Replacements in a nanobody against an archaeal DUF1802 protein

A surface that mixes oily and charged side chains poses a chemical dilemma: covering hydrocarbon is favorable, but stripping water from a nearby charge is costly unless a partner takes its place. The target here, a DUF1802 family protein from Archaea, presented such a surface to a nanobody. Every structure and binding outcome below was computed, and none was measured.

Target sequence: MKNEALLPIWIEAANAVKKIAVNAVIIRDEPGDLRLKNQRGRPFCQVRIQRSHVGVYFLPIYYHPHLLLPEIKPALHGKTTLRFNQKNKSLVEFIAPQVNKILTVMDLY

Starting nanobody: QWQLVESGGGLVQAGGSLRLSCTASGFISSILAMGWYRQTAGNEREWVAWISSGGSTGYADSVKGRFTISRDNAKNTVYLQMNSLKPEDTAVYYCAADTISRVTRLYALYWGQGTPVTVSS

Predicted starting complex, target first:
Amino acid sequence: MKNEALLPIWIEAANAVKKIAVNAVIIRDEPGDLRLKNQRGRPFCQVRIQRSHVGVYFLPIYYHPHLLLPEIKPALHGKTTLRFNQKNKSLVEFIAPQVNKILTVMDLY
Amino acid sequence: QWQLVESGGGLVQAGGSLRLSCTASGFISSILAMGWYRQTAGNEREWVAWISSGGSTGYADSVKGRFTISRDNAKNTVYLQMNSLKPEDTAVYYCAADTISRVTRLYALYWGQGTPVTVSS
Repeated sequence: MKNEALLPIWIEAANAVKKIAVNAVIIRDEPGDLRLKNQRGRPFCQVRIQRSHVGVYFLPIYYHPHLLLPEIKPALHGKTTLRFNQKNKSLVEFIAPQVNKILTVMDLY
Repeated sequence: QWQLVESGGGLVQAGGSLRLSCTASGFISSILAMGWYRQTAGNEREWVAWISSGGSTGYADSVKGRFTISRDNAKNTVYLQMNSLKPEDTAVYYCAADTISRVTRLYALYWGQGTPVTVSS
């Protein structure tokens, strides 16, 4: 784990994903590193501690960018990665509704 | 009910030493790791050290070589030995426990109440 100070943010994000994406297949689940695939074996979501942030990667947003919630857009970096740190950790509350929205396309690719 | 109780904080001169302890009591989850964070006014909590249930340790760069984390499994207690203390080590030190539910597999991070450490010049 690259930055244990981020563990509180990571726990909130990882739990939010786990509570909603109950049918996703867990391929890694350890403190600081949660990785999920869909039922077709394709990557779905990762929640990972990086050096300066918690990264939440959603592959479905690459294919369906319109599903990104306006409320979570300030955390967006690049096309599909949400970045959370101490300054924007309040946005983590939108992870659960974000996951719920992308579940509708989870197994389409 | 799960509780973390810290002790060992206080006032010390620069160059001095303190030993913090944290005892975990109660139980409803599996402990994956225990450790220490610290916080100064107006700032985020900063990670200091961890020790995993398997005994692996990790330290923040700012404390490597000066601080040592250890565990007494018989007492369910972790210790932070802080040597060569500097004024910038002044903070409230929080014990933390990283846990996972056996039933839901959800993580939880538990915090102690904090113990103040002041390092004077």

Residues are numbered sequentially along each chain, without an antibody scheme. Each design was built on the best one so far, the incumbent, and compared with it.

The first design changed Ala108 to Gly in the nanobody's CDR3 loop. The starting complex was too uncertain to assign the alanine any contacts. The replacement was predicted to be a large improvement and was kept. Gly108 only grazed target Ile11, so losing the methyl group may have relieved crowding or let the loop bend differently.

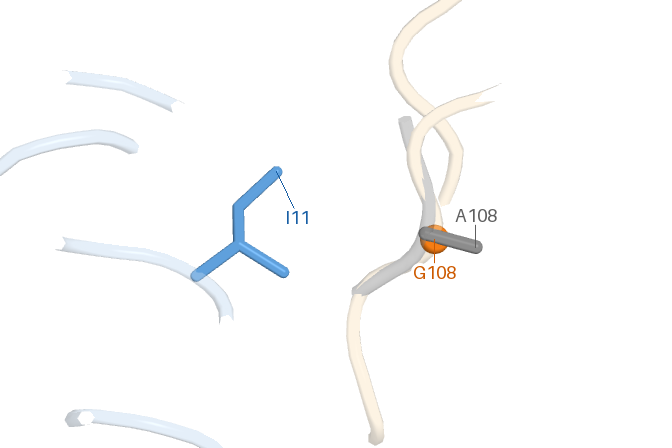
Ala108 to Gly beside target Ile11, with the old residue gray, the new one orange and the target blue. In every panel, a dashed line is a polar contact in that particular model; the text goes by what most predictions agree on, which may be fewer bonds.

Next came Tyr107 to His in CDR3. The tyrosine lay against target Trp10, Ile11, Asp29 and Pro31, hydrogen bonded to Asp29 and the Glu30 backbone, and bonded to Asn15 through its own backbone. Grafting in histidine loosened the predicted grip. His107 kept Trp10, Ile11 and the bonds to Asn15 and Asp29 but lost the rest, probably because its smaller ring could not reach as far.

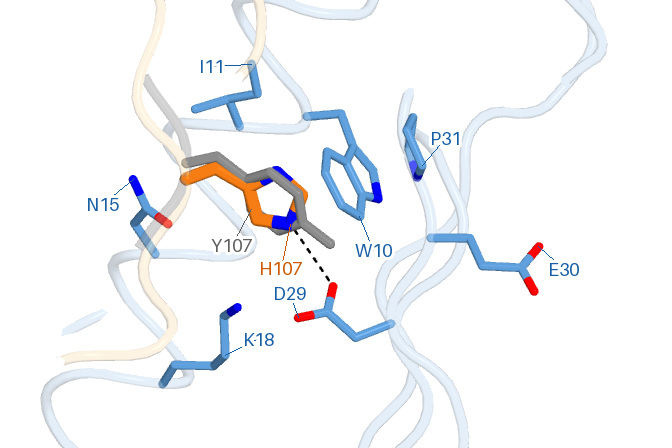
Tyr107 to His among target Trp10, Ile11, Asp29, Glu30 and Pro31.

Leu106 to Ser altered a CDR3 residue that rested on target Asn15, Lys18 and Lys19. Predicted affinity was far lower than the incumbent's, and no reliable binding arrangement emerged. Lysines have long hydrocarbon stems, which leucine presumably covered better than a small, polar serine could.

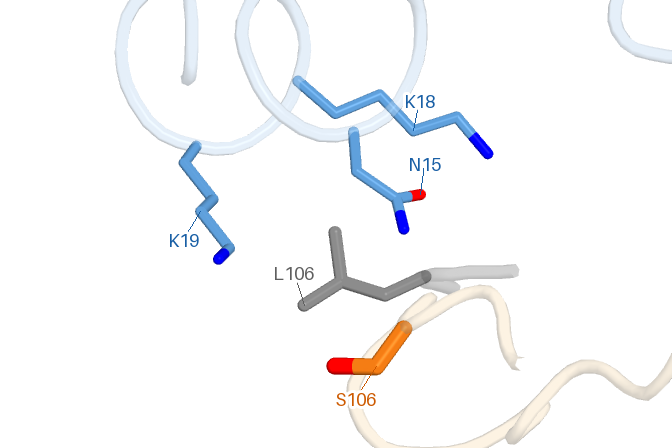
Leu106 to Ser, overlaid on the incumbent's pose, with target Asn15, Lys18 and Lys19.

Leu106 to Glu and Tyr107 to Gln together replaced the leucine beside the target's lysines and the ring against its Trp10 and Ile11. The nanobody was now expected to bind much less readily, and its position became uncertain. Any attraction between glutamate and the lysines apparently failed to repay the lost packing.

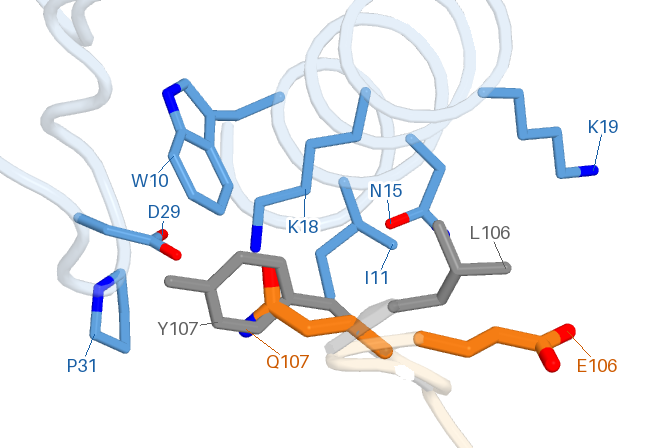
Leu106 to Glu and Tyr107 to Gln on the incumbent's pose, with target Trp10, Ile11, Lys18 and Lys19.

Tyr107 to Lys put a positive charge where the tyrosine had bonded to target Asp29. It was predicted to be a large setback, with no dependable model of the complex. A flexible chain was probably a poor substitute for the broad ring, even near an opposite charge.

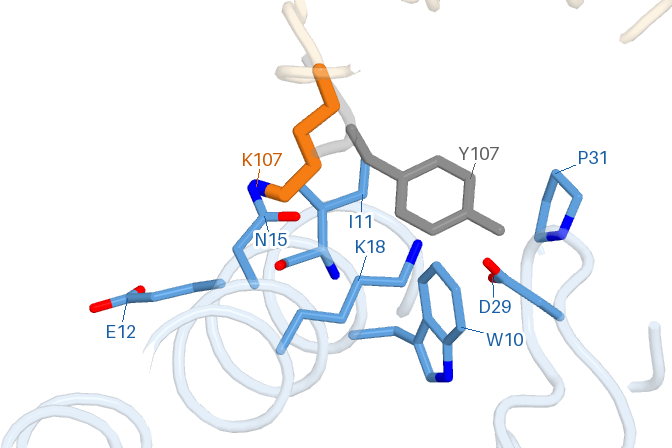
Tyr107 to Lys on the incumbent's pose, with target Trp10, Ile11, Asp29 and Pro31.

In CDR1, Leu32 to Lys changed a side chain that leaned on target Pro31. Adding this replacement weakened the incumbent's modelled hold. Lys32 found no lasting partner on the target, perhaps because its charge favored water over the nonpolar proline ring.

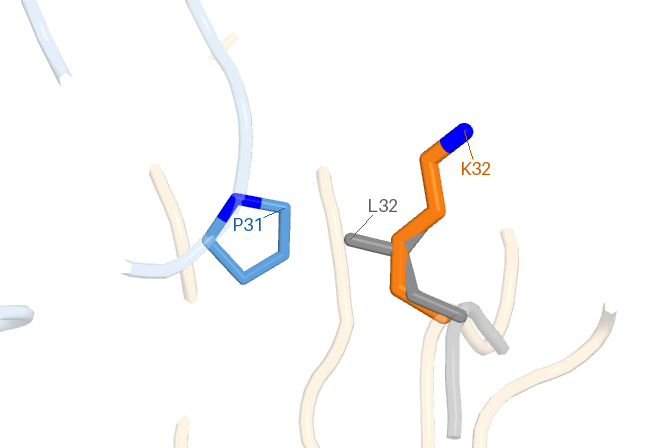
Leu32 to Lys near target Pro31.

Another design combined Leu106 to Asn with Tyr107 to Asp, replacing the residues that covered the target's lysine stems and its Trp10 and Ile11. Computed affinity was far lower, and the nanobody could not be placed reliably. Lost nonpolar surface and repulsion from target Asp29 were both plausible causes, but could not be separated.

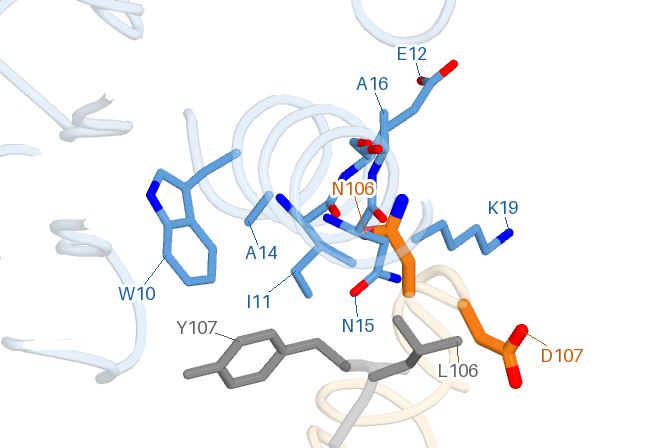
Leu106 to Asn and Tyr107 to Asp on the incumbent's pose, with target Trp10, Ile11, Asn15 and Lys19.

Leu32 to Tyr was paired with Arg105 to Tyr. The leucine touched target Pro31, while the CDR3 arginine formed a salt bridge with target Asp29 and bonded through its backbone to the like-charged Lys18. This design was expected to bind far less readily and gave no trustworthy structure. The rings may have fitted poorly, or the missing charge may have mattered.

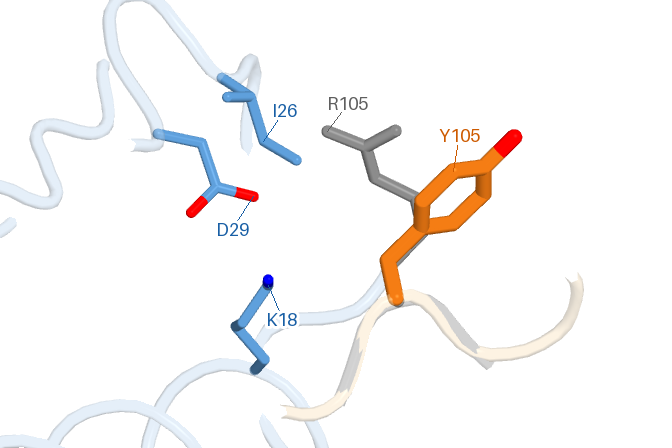
Arg105 to Tyr with target Lys18, Ile26 and Asp29.

Tyr107 to Leu exchanged the ring on target Trp10 and Ile11 for a branched hydrocarbon. The prediction was a large setback, with the binding geometry unresolved. Oiliness alone seemed insufficient, since leucine lacks both the flat face and the hydroxyl of tyrosine.

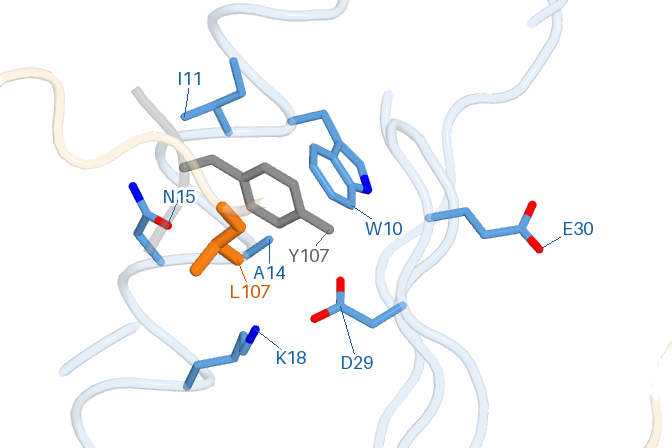
Tyr107 to Leu with target Trp10, Ile11, Asp29 and Glu30.

Tyr107 to Asn placed a small amide where the tyrosine had bonded to target Asp29 and Glu30. Grafting it onto the incumbent greatly loosened the predicted grip and left the contacts uncertain. Asparagine can form hydrogen bonds, but was probably too short to span this site.

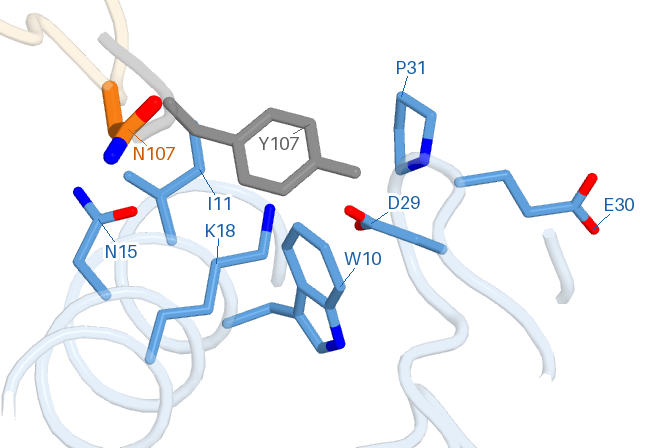
Tyr107 to Asn on the incumbent's pose, with target Trp10, Ile11, Asp29 and Glu30.

Leu106 to Phe enlarged the side chain lying on target Asn15, Lys18 and Lys19. This variant had far lower predicted affinity and no convincing docked position. Because phenylalanine is also hydrophobic, the result suggested that leucine's size and shape mattered too.

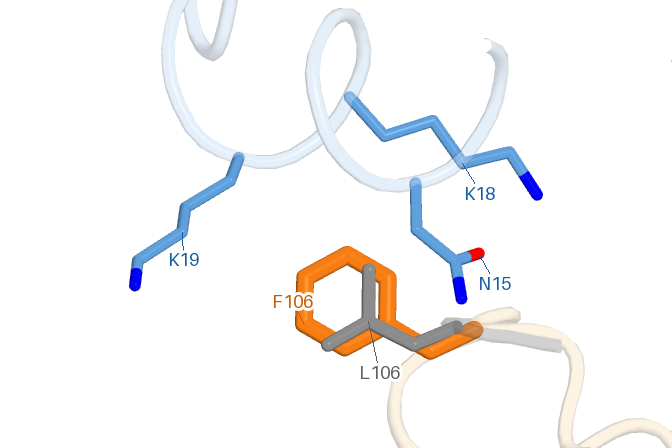
Leu106 to Phe beside target Asn15, Lys18 and Lys19.

Arg105 to Ser removed the charge that sat near target Lys18 and paired with Asp29. The nanobody was expected to bind much less readily, and its placement was unclear. Serine could still offer a backbone hydrogen bond, so this incumbent probably relied on arginine's charge or length.

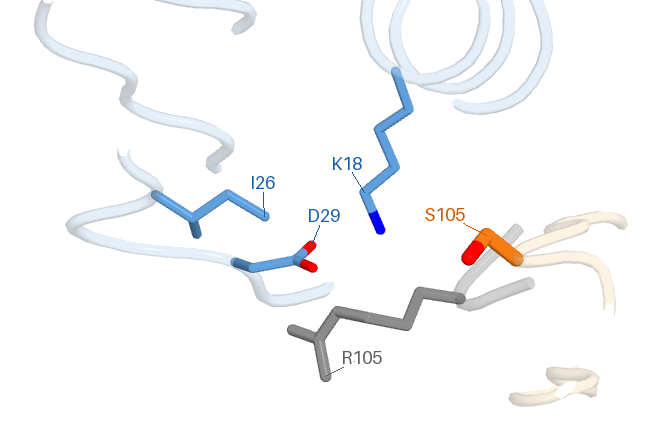
Arg105 to Ser on the incumbent's pose, with target Lys18, Ile26 and Asp29.

Asp98 to Ile changed an acidic CDR3 residue that pressed on target Leu7. It was predicted to be a large improvement and joined Gly108 in the incumbent. Ile98 reached both Leu7 and Ile11, while nanobody Tyr37 gained contact with target Pro8 and nanobody Leu109 lost contact with Ile11. The likely benefit was covering an oily patch without the cost of burying a charge.

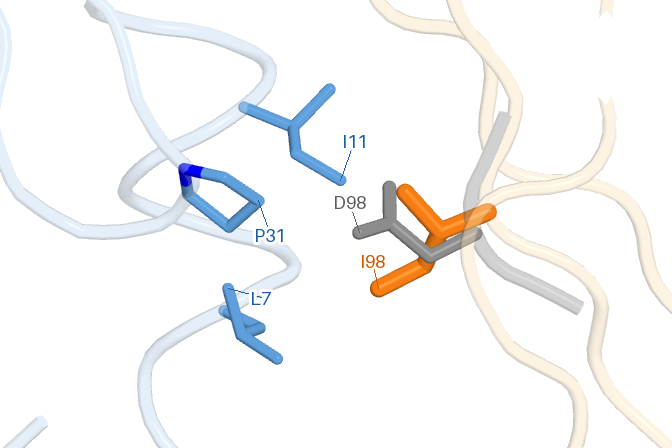
Asp98 to Ile with target Leu7, Ile11 and Pro31.

Tyr107 to Lys was then tried on this new incumbent, where the tyrosine retained all its earlier contacts. The modelled grip loosened. Lys107 touched target Trp10 and Pro31, kept the Asn15 bond, formed a salt bridge with Asp29 and bonded to that residue's backbone. However, it lost Ile11 and Glu30 and approached the positive Lys18, which probably outweighed the new pairing. Elsewhere, the contact shifts that had accompanied Ile98 reversed, and nanobody Glu44 met target Gln86.

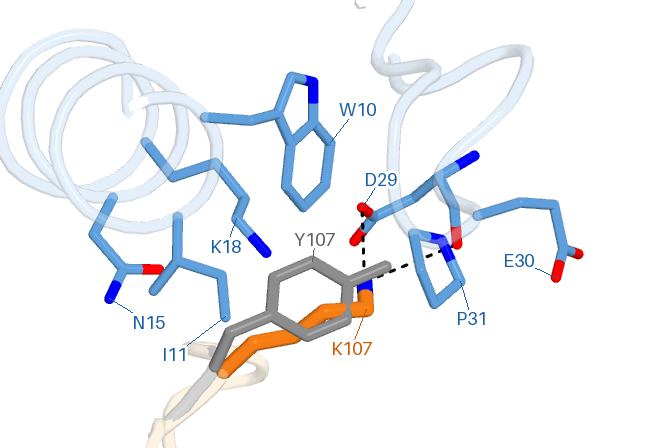
Tyr107 to Lys with target Trp10, Ile11, Lys18, Asp29 and Pro31.

Leu32 to Ile reshaped a side chain that by now only brushed target Pro31. Predicted affinity was similar, so the incumbent kept its leucine. Ile32 settled against the proline, but the closer contact apparently added little.

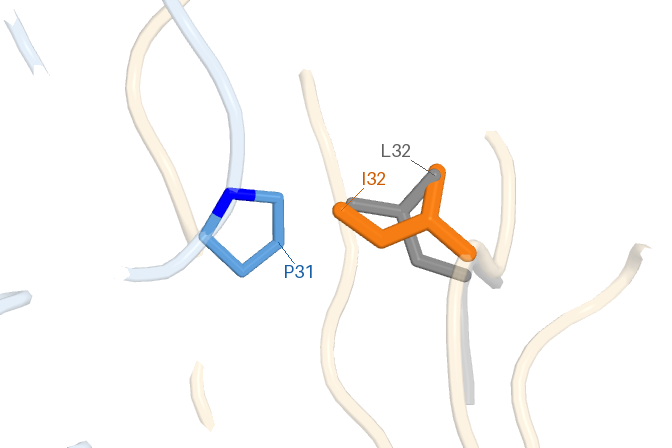
Leu32 to Ile near target Pro31.

Arg105 to Lys came together with Leu106 to Asn. In this incumbent the arginine showed only its backbone bond to target Lys18, while the leucine still covered Asn15, Lys18 and Lys19. The nanobody was now expected to bind less readily. Lys105 preserved the bond and nanobody Glu44 gained contact with target Gln86, but Asn106 touched only Asn15. Uncovering the lysine stems was a plausible cause, although neither replacement was tested alone.

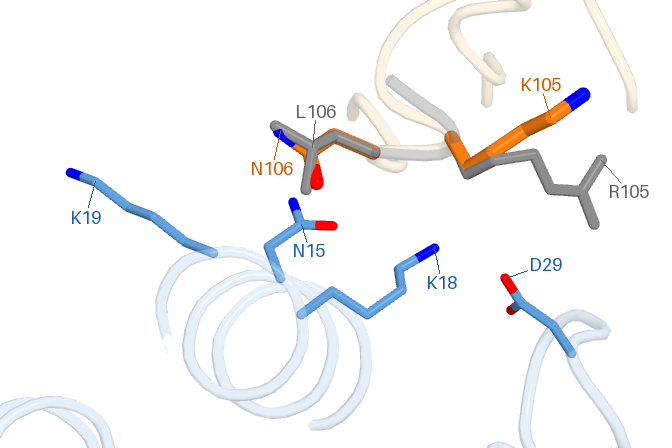
Arg105 to Lys and Leu106 to Asn with target Asn15, Lys18, Lys19 and Asp29.

Trp50 to Asp in CDR2 was combined with Ile100 to Tyr in CDR3. The tryptophan rested on target Glu4 and Leu7, and the isoleucine scarcely reached Lys18. The pair was predicted to be an improvement and was kept. Asp50 sat near the like-charged Glu4, Tyr100 merely skimmed Lys18 and Asp29, and nanobody Arg105 gained packing against target Ile26. These contacts did not clearly explain the gain, and neither replacement could be credited alone.

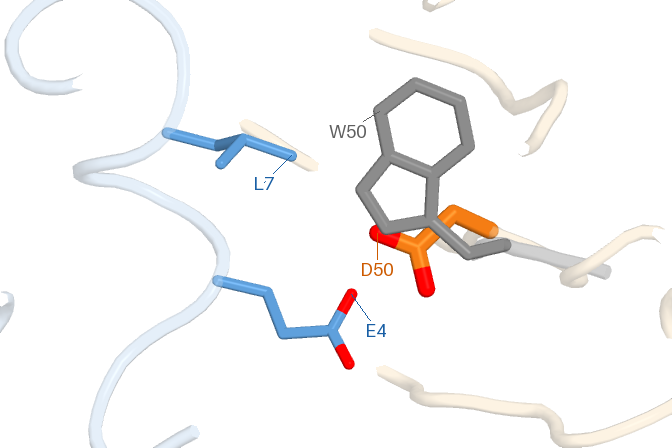
Trp50 to Asp beside target Glu4 and Leu7.

The best design overall therefore carried Trp50 to Asp, Asp98 to Ile, Ile100 to Tyr and Ala108 to Gly. It was predicted to bind far better than the start, with a confidently modelled interface.

Final sequence: QWQLVESGGGLVQAGGSLRLSCTASGFISSILAMGWYRQTAGNEREWVADISSGGSTGYADSVKGRFTISRDNAKNTVYLQMNSLKPEDTAVYYCAAITYSRVTRLYGLYWGQGTPVTVSS

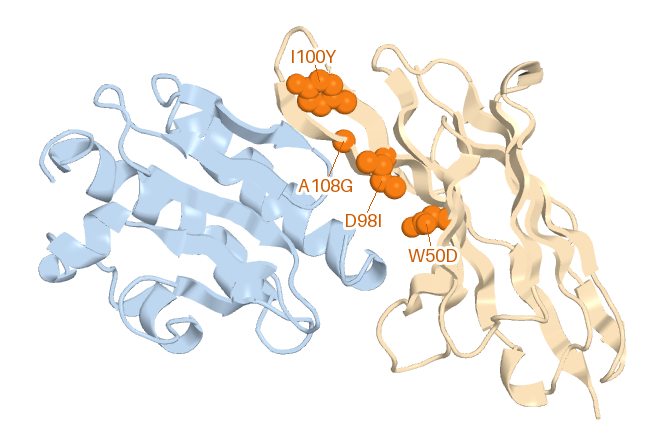
The final complex, with the target pale blue, the nanobody pale orange and the side chains that differ from the start as orange spheres.

The predictions favored an interface carried mainly by CDR3. Position 107 did best with tyrosine, whose ring covered target Trp10, Ile11 and Pro31 while it hydrogen bonded to Asp29 and the Glu30 backbone. Leucine suited position 106 against the target's lysine stems, isoleucine suited 98 over target Leu7 and Ile11, and glycine was preferred to alanine at 108. Arginine remained the choice at 105, beside target Lys18 and Ile26. Around this core, though never varied, nanobody Tyr37 and Leu109 met target Pro8, nanobody Trp47 covered target Glu4 and Ala5, and nanobody Glu44 paired with target Lys89.

The predictions disfavored smaller, aliphatic or charged residues at 107, small polar residues or phenylalanine at 106, serine at 105, and charges facing nonpolar surface at 98 and 32. They favored covering this target's hydrocarbon with closely fitting side chains, even where a salt bridge was on offer instead.